Substitutions in a nanobody against a Pseudomonas DUF2622 domain-containing protein

The target is a DUF2622 domain-containing protein from Pseudomonas.

Target sequence: MANYMVRVEIFKADSEEYADLHKALEALGLKRTVQGDNGVLRMPPGTYYGASSLGTYELREKVKTIAAPFSYPADPSVFVSESSDWSGWLRLA

Starting nanobody, numbered sequentially along the chain: QVQLVESGGGLVQAGGSLRLSCAASGSTVSDNVTGWYRQAPGKQRELVAAIRRSGIIIYADSVKGRFTLSRDNAKNTVYLQMNSLKPEDTAVYYCNVLSDLLYWGQGTQVTVSS

Predicted starting complex, target first:
């Protein structure tokens, strides 16, 4: 079990499609929020954080598969990085 | 439990047609993003076609104009009509439902001979 930061860029999606993407990634354990000292904080757009038992390659492939239906005409961009520590200057969610 | 059963694969000559079916149970196809992916030997699984909850259908560039995705909500089934098949369409085709979890069928082999 490791923590990951995942950045996803999709193209020409409406607000419902972004909401569907967020919900699907949350099912993988990837949330647009992190727990800060004084509350739940909002990650920047297209940025997700969470724990997974998958390695970086497998997690990237699952995220790409989930995002593909929501990105047109370009394929989604997906970046996965294992995180041992984080620090942020983020707004409350 | 969500179950996806694909059918309709087989061997076909180039230029021919096949219709794939994916019958779903335990999940409603009209309430979820559903579609088809394929994987050829030695290649990564790639999107072929998907239908969003809005009803918008997305196709891979390589299949536009040749493949048509549709669904029958009464039968809880998604179809992929594949026309003008080419040898490069040879792959295992997987039905997919994206709900609270990512669900796959077992896959159905499509082989297009020259």
């Amino acid at each position: 079990m490791a923590n990951y930061m995942v950045r996803v860029e999709i193209f020409k999606a409406d607000s419902e499609e972004y909401a569907d993407l967020h919900k699907a990634l949350e099912a993988l354990g990837l949330k647009r929020t992190v727990q800060g000292d004084n509350g739940v904080l909002r990650m920047p757009p297209g940025t997700y954080y969470g724990a997974s038992s998958l390695g970086t390659y497998e997690l990237r492939e699952k995220v790409k598969t989930i995002a593909a239906p929501f990105s047109y005409p370009a394929d989604p961009s997906v970046f996965v990085s294992e995180s041992s520590d984080w620090s942020g200057w983020l707004r409350l969610a | 439990q969500v179950q996806l059963v694909e059918s309709g694969g087989g061997l076909v000559q180039a230029g021919g047609s096949l219709r794939l079916s994916c019958a779903a149970s335990g999940s409603t196809v009209s309430d979820n993003v559903t579609g088809w992916y394929r994987q050829a030997p030695g290649k990564q699984r790639e999107l072929v076609a998907a239908i969003r909850r809005s009803g918008i259908i997305i196709y891979a560039d390589s299949v536009k104009g040749r493949f048509t995705l549709s669904r029958d909500n009464a039968k809880n089934t998604v179809y992929l009509q594949m026309n003008s098949l080419k040898p490069e369409d040879t792959a295992v085709y997987y039905c997919n439902v994206l709900s609270d979890l990512l669900y796959w069928g077992q896959g159905t082999q499509v082989t297009v001979s020259s």

All structures and binding outcomes here are computed predictions, not measurements.

1. The first candidate carries V29I in CDR1, where valine makes no consistent contact with the target. The substitution is predicted to be neutral. Isoleucine makes none either, which probably explains the indifference, and the starting sequence remains the working design.

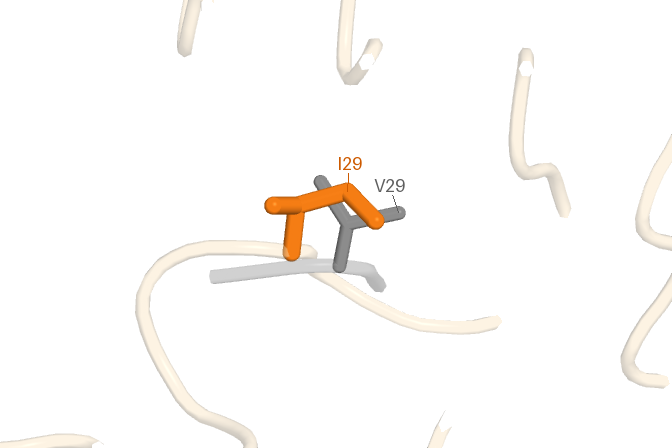
V29I, with no target residue close enough to draw; in the close-ups, old side chains are gray, new ones orange and target residues blue. Each close-up shows one of several predicted models, with close polar atoms joined by dashes; the description keeps to bonds found in a majority of the models.

2. I58F replaces a CDR2 isoleucine that rests against target Y72. Predicted affinity falls, and the candidate has no reliably modelled binding mode. A rigid ring may fit less well beside Y72 than the smaller branched chain, so I58 stays.

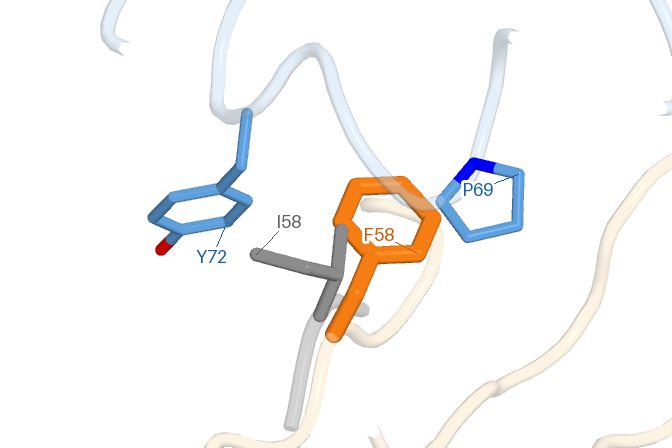
I58F with target P69 and Y72.

3. R52L+R53H+I56Y changes CDR2. R52 lies against target E17 and F70, forms a salt bridge with E17, and hydrogen-bonds to the backbone of P69 and F70. R53 pairs with target E16 and D20, while I56 only grazes E17. Predicted affinity falls sharply, and the complex becomes uncertain. Losing both arginines opposite an acidic patch is the likely cause, though the substitutions cannot be separated. None is kept.

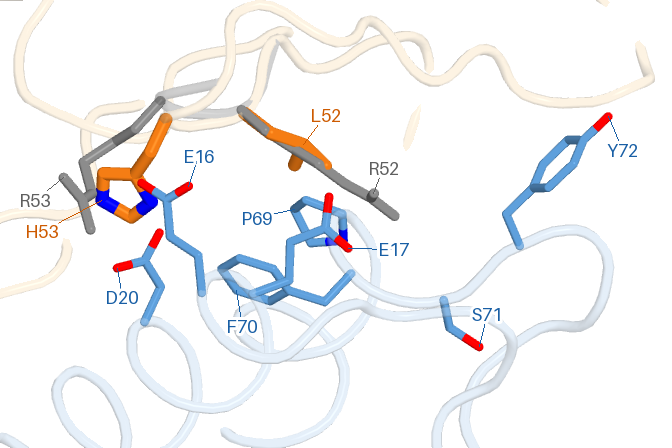
R52L+R53H laid onto the earlier design's pose, with target E16, E17, D20, P69, F70, S71 and Y72.

4. In V29I+V33T+L98Y, V29 has no steady partner, V33 in CDR1 touches target P69 and F70, and L98 in CDR3 touches target A24, I66 and F70. The combination is predicted to be beneficial and becomes the working design. I29 stays clear of the target, and T33 keeps F70. Y98 retains the leucine's partners, reaches P69 and hydrogen-bonds to the backbone of I66. A ring that covers nonpolar surface while anchoring its hydroxyl is an attractive explanation, but the tyrosine is never tried alone.

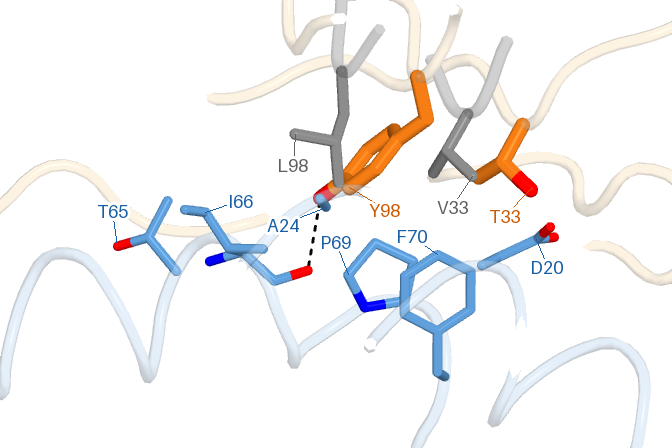
L98Y+V33T with target D20, A24, T65, I66, P69 and F70.

5. L102N alters a CDR3 leucine that leans on target I66. The substitution is predicted to be strongly deleterious, leaving the nanobody's placement in doubt. A polar amide is presumably a poor partner for that hydrocarbon side chain, and the working design is unchanged.

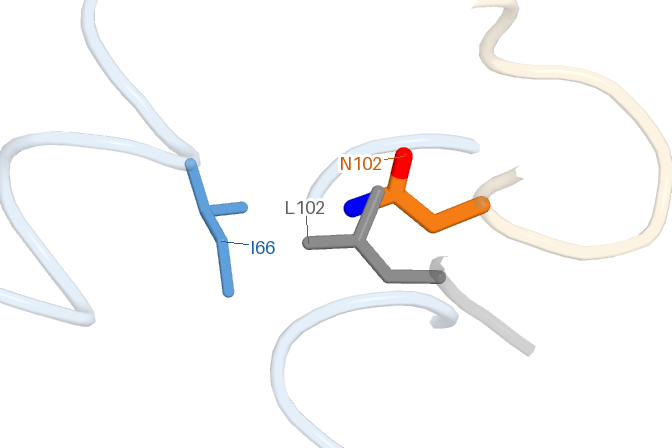
L102N with target I66.

6. L101G removes the neighbouring CDR3 side chain, which touches target A27. Predicted affinity holds about level. Glycine has no steady contact, and framework W104 also loses touch with target T65, so neither interaction seems to contribute much. L101 is retained.

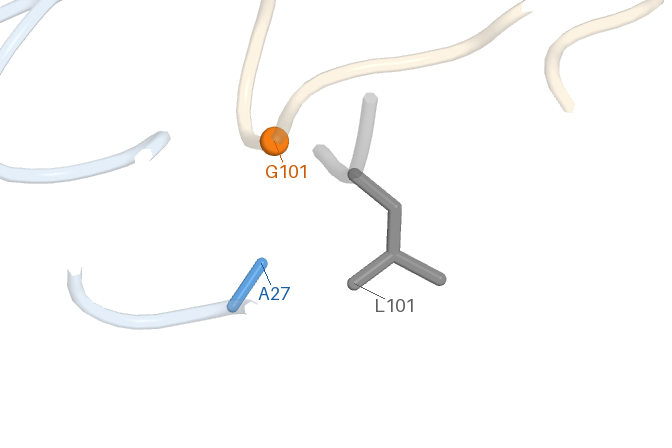
L101G with target A27.

7. R53N replaces the arginine that lies against target E16 and D20 and forms salt bridges with both. Predicted affinity falls. Asparagine only brushes those residues, and the binder's W104 again loses target T65. Being shorter and uncharged, it probably cannot replace the charge pairing, so R53 stays.

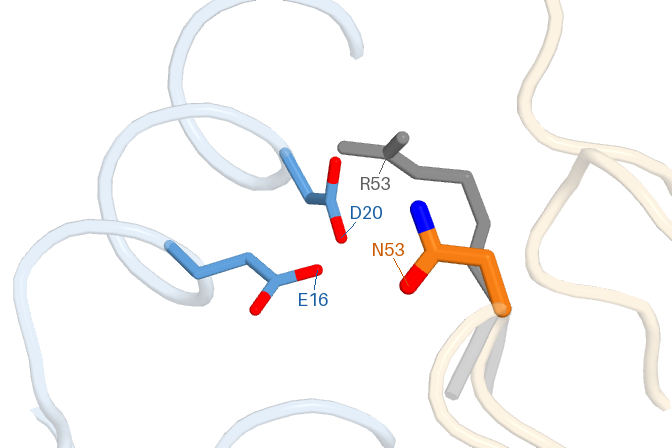
R53N with target E16 and D20.

8. L102I exchanges the leucine against target I66 for its isomer. Predicted affinity rises, and this candidate becomes the working design. I102 touches target A24 as well as I66, suggesting that branching nearer the backbone fits this nonpolar surface better. The gain comes although framework Y37 loses its hydrogen bond to the backbone of target T65, and W104 its contact with that residue.

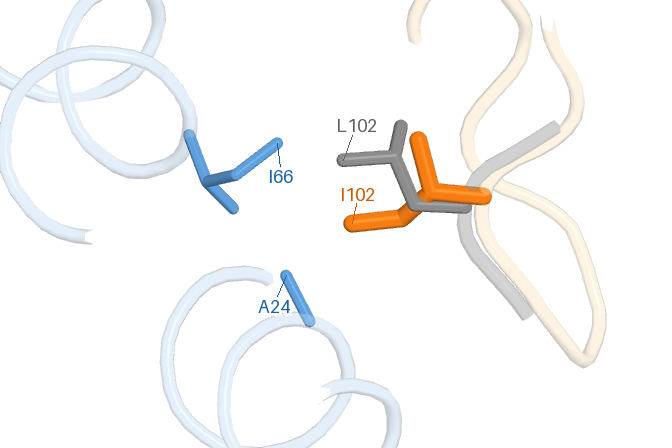
L102I with target A24 and I66.

9. T33L+R53T+L101G involves all three CDRs. In the working design, T33 touches target P69 and F70, R53 pairs with target E16 and D20, and L101 skims target A27. The set is predicted to be strongly deleterious and is dropped. L33 and G101 keep much the same contacts, but T53 makes no steady one and the binder's Y98 loses target P69. Hydrogen bonds gained from binder Y37 to the target's T65 backbone, and from binder K64 to target Y72, do not compensate. The missing salt bridges probably contribute, as in candidate 7, and the bulkier L33 may too.

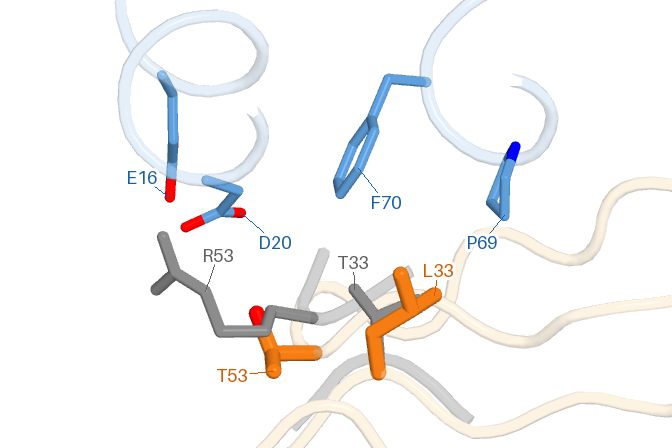
T33L+R53T with target E16, D20, P69 and F70.

10. R52I+S54G+I102L replaces the arginine that engages target E17, P69 and F70, a CDR2 serine at the edge of target E16, and the isoleucine against target A24 and I66. Predicted affinity drops steeply, with no dependable complex. Isoleucine at 52 can supply neither the salt bridge nor the side-chain hydrogen bonds, and I102L undoes an earlier gain. Both plausibly matter, and the candidate is set aside.

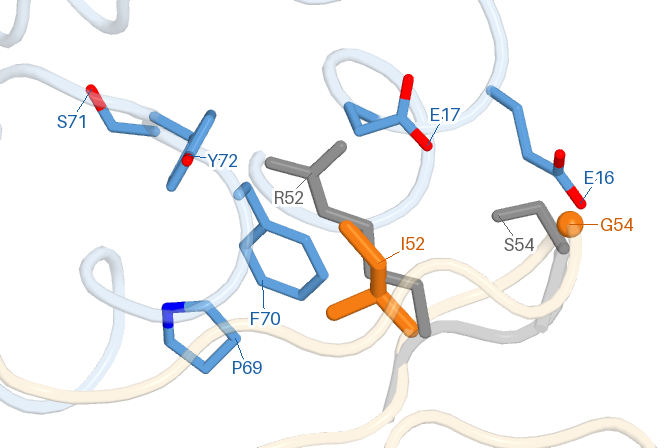
R52I+S54G laid onto the earlier design's pose, with target E16, E17, P69, F70, S71 and Y72.

11. S99N+L101I+I102F is confined to CDR3, where S99 and L101 lightly touch target K23 and A27, respectively, and I102 meets target A24 and I66. The result is a large fall in predicted affinity and an unresolved binding mode. Phenylalanine may be too bulky at 102, although the other substitutions could share the blame. The working design stands.

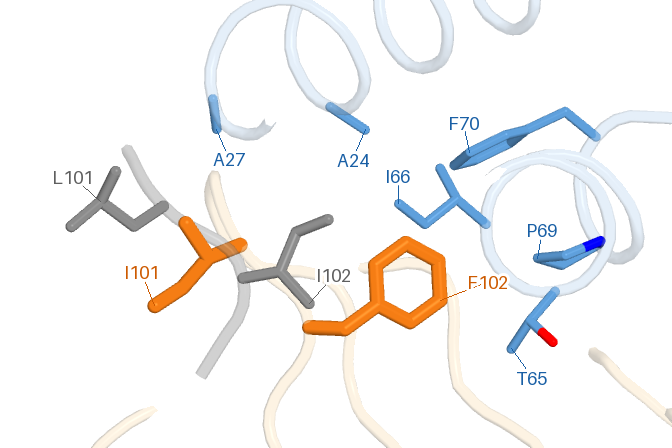
I102F+L101I with target A24, A27, T65, I66, P69 and F70.

12. A50L enlarges a CDR2 alanine that sits against target P69. This single substitution is predicted to be highly deleterious, and the nanobody can no longer be placed with confidence. The surfaces probably meet too closely here to admit leucine, so A50 stays.

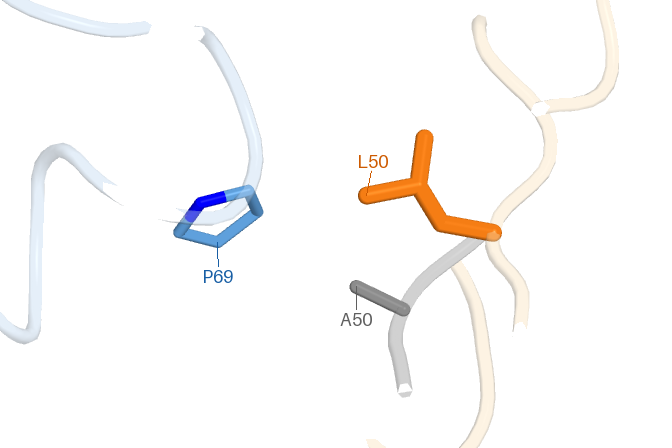
A50L with target P69.

13. T33S+R53K+Y98H changes the threonine beside target P69 and F70, the arginine paired with target E16 and D20, and the tyrosine that covers target A24, I66, P69 and F70 and bonds to the I66 backbone. Predicted affinity falls a long way, and the modelled arrangement is unreliable. Although each exchange looks conservative, serine and histidine offer less nonpolar surface, and lysine keeps the charge without arginine's hydrogen-bonding geometry. Any of these could matter, and none is carried forward.

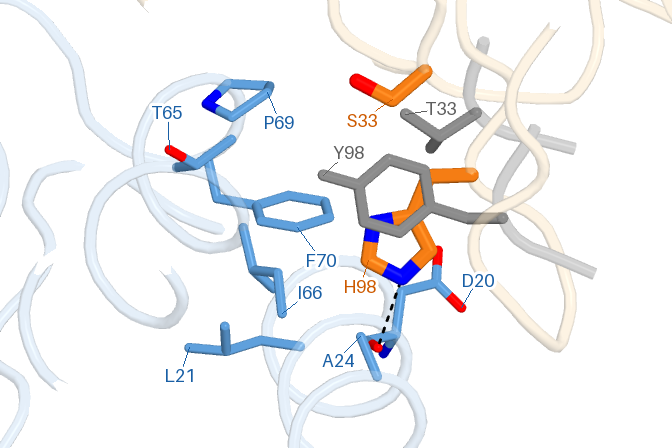
Y98H+T33S with target D20, L21, A24, T65, I66, P69 and F70.

14. S54R+S99N+I102R replaces the serines bordering target E16 and K23, along with the isoleucine against target A24 and I66. The combination is predicted to be severely deleterious, yields no trustworthy complex and is discarded. A charge on the nonpolar surface at 102 is a reasonable suspect given candidate 5, but its effect is not isolated.

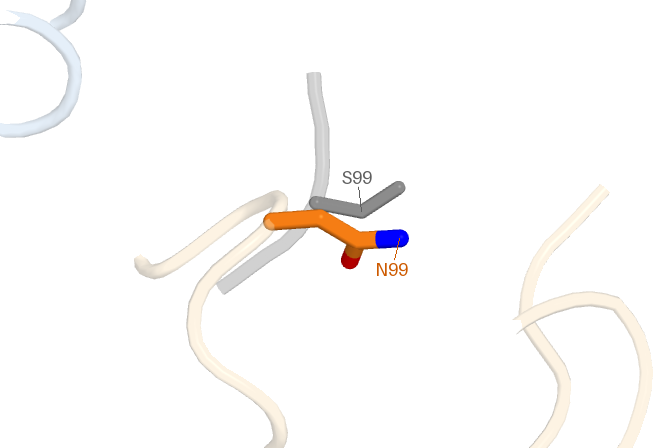
S99N, with no target residue close enough to draw.

15. T33I+R52K+Y98K changes the binder residues gathered around target P69 and F70, including R52, which also pairs with target E17, and Y98, which extends to target A24 and I66. Predicted affinity plunges, and the binding mode is again uncertain. Lysine at 98 trades a ring for a charge on nonpolar surface, while at 52 it may not bridge both the acid and the backbone. With isoleucine also added at 33, the cause stays ambiguous, and the candidate is dropped.

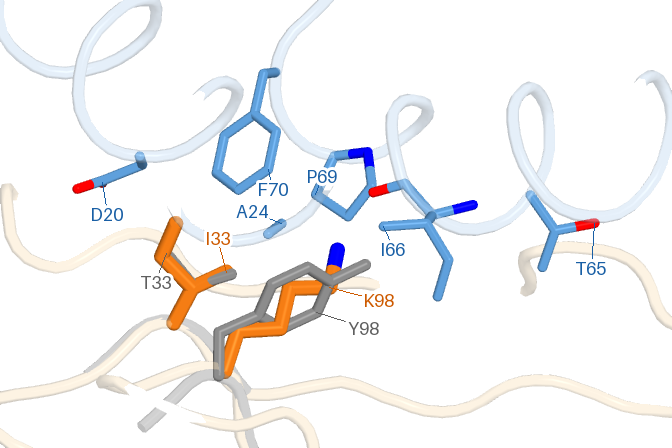
Y98K+T33I laid onto the earlier design's pose, with target D20, A24, T65, I66, P69 and F70.

16. I56T alters a CDR2 residue with no consistent target contact in the working design. The substitution is predicted to be beneficial and is carried forward. Threonine has no steady partner either, and the binder's R52 loses its hydrogen bond to the backbone of target F70, so the contacts do not explain the gain.

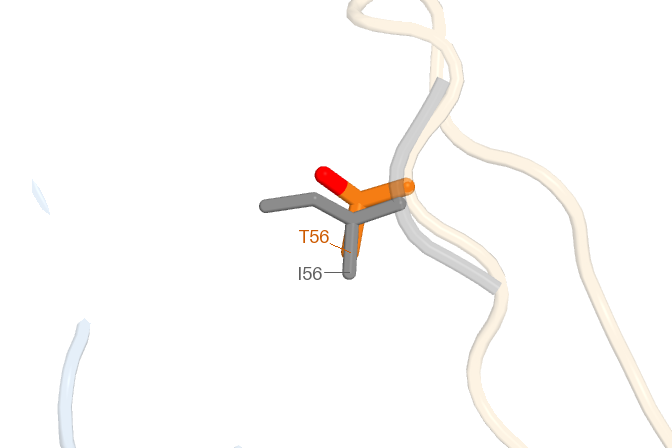
I56T, with no target residue close enough to draw.

17. D100M replaces a CDR3 aspartate that lightly touches target K23 and A27. Predicted affinity falls. Methionine only grazes A27, and framework Q44 gains a hydrogen bond to target Y57 without offsetting the loss. The aspartate may offer a weak attraction to K23, and it is retained.

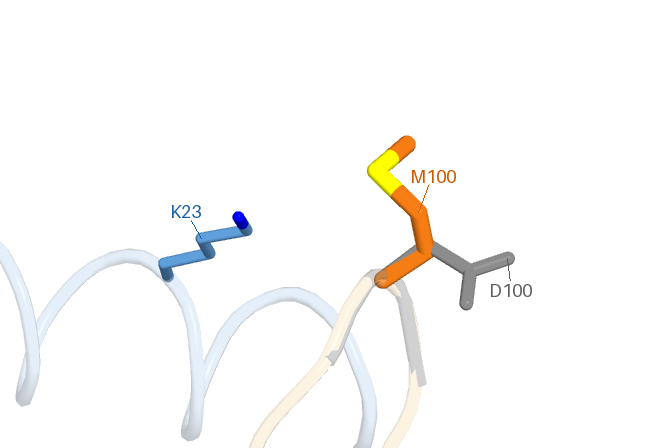
D100M with target K23.

The best design overall is candidate 16, which carries V29I+V33T+I56T+L98Y+L102I. Its interface is modelled with confidence, and its predicted affinity is far above that of the starting nanobody.

Final sequence: QVQLVESGGGLVQAGGSLRLSCAASGSTISDNTTGWYRQAPGKQRELVAAIRRSGTIIYADSVKGRFTLSRDNAKNTVYLQMNSLKPEDTAVYYCNVYSDLIYWGQGTQVTVSS

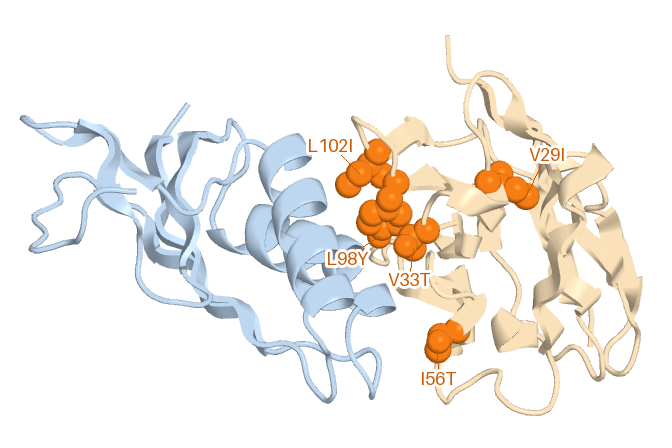
The final complex, with the target pale blue, the binder pale orange and side chains that differ from the start as orange spheres.

Against this target, the predictions favor close coverage of the nonpolar helical surface formed by A24, I66, P69 and F70. On the binder, that means isoleucine at 102, a residue as small as alanine at 50, and tyrosine at 98 bonded to the I66 backbone, in company with threonine at 33. They also favor arginines opposite the target's acidic patch, with R53 pairing with E16 and D20 and R52 linking E17 to the P69 backbone, though only R53 is tested alone. Framework Y37, Q44, R45 and L47 extend the interface along target E61, T65, A68 and P69, but are never varied.

The predictions argue against added bulk at binder positions 50 and 58, a polar side chain at 102, removing the arginines' charge, and methionine in place of D100. They prefer threonine to isoleucine at 56 for no evident structural reason, and are largely indifferent to the single substitutions tried at 29 and 101.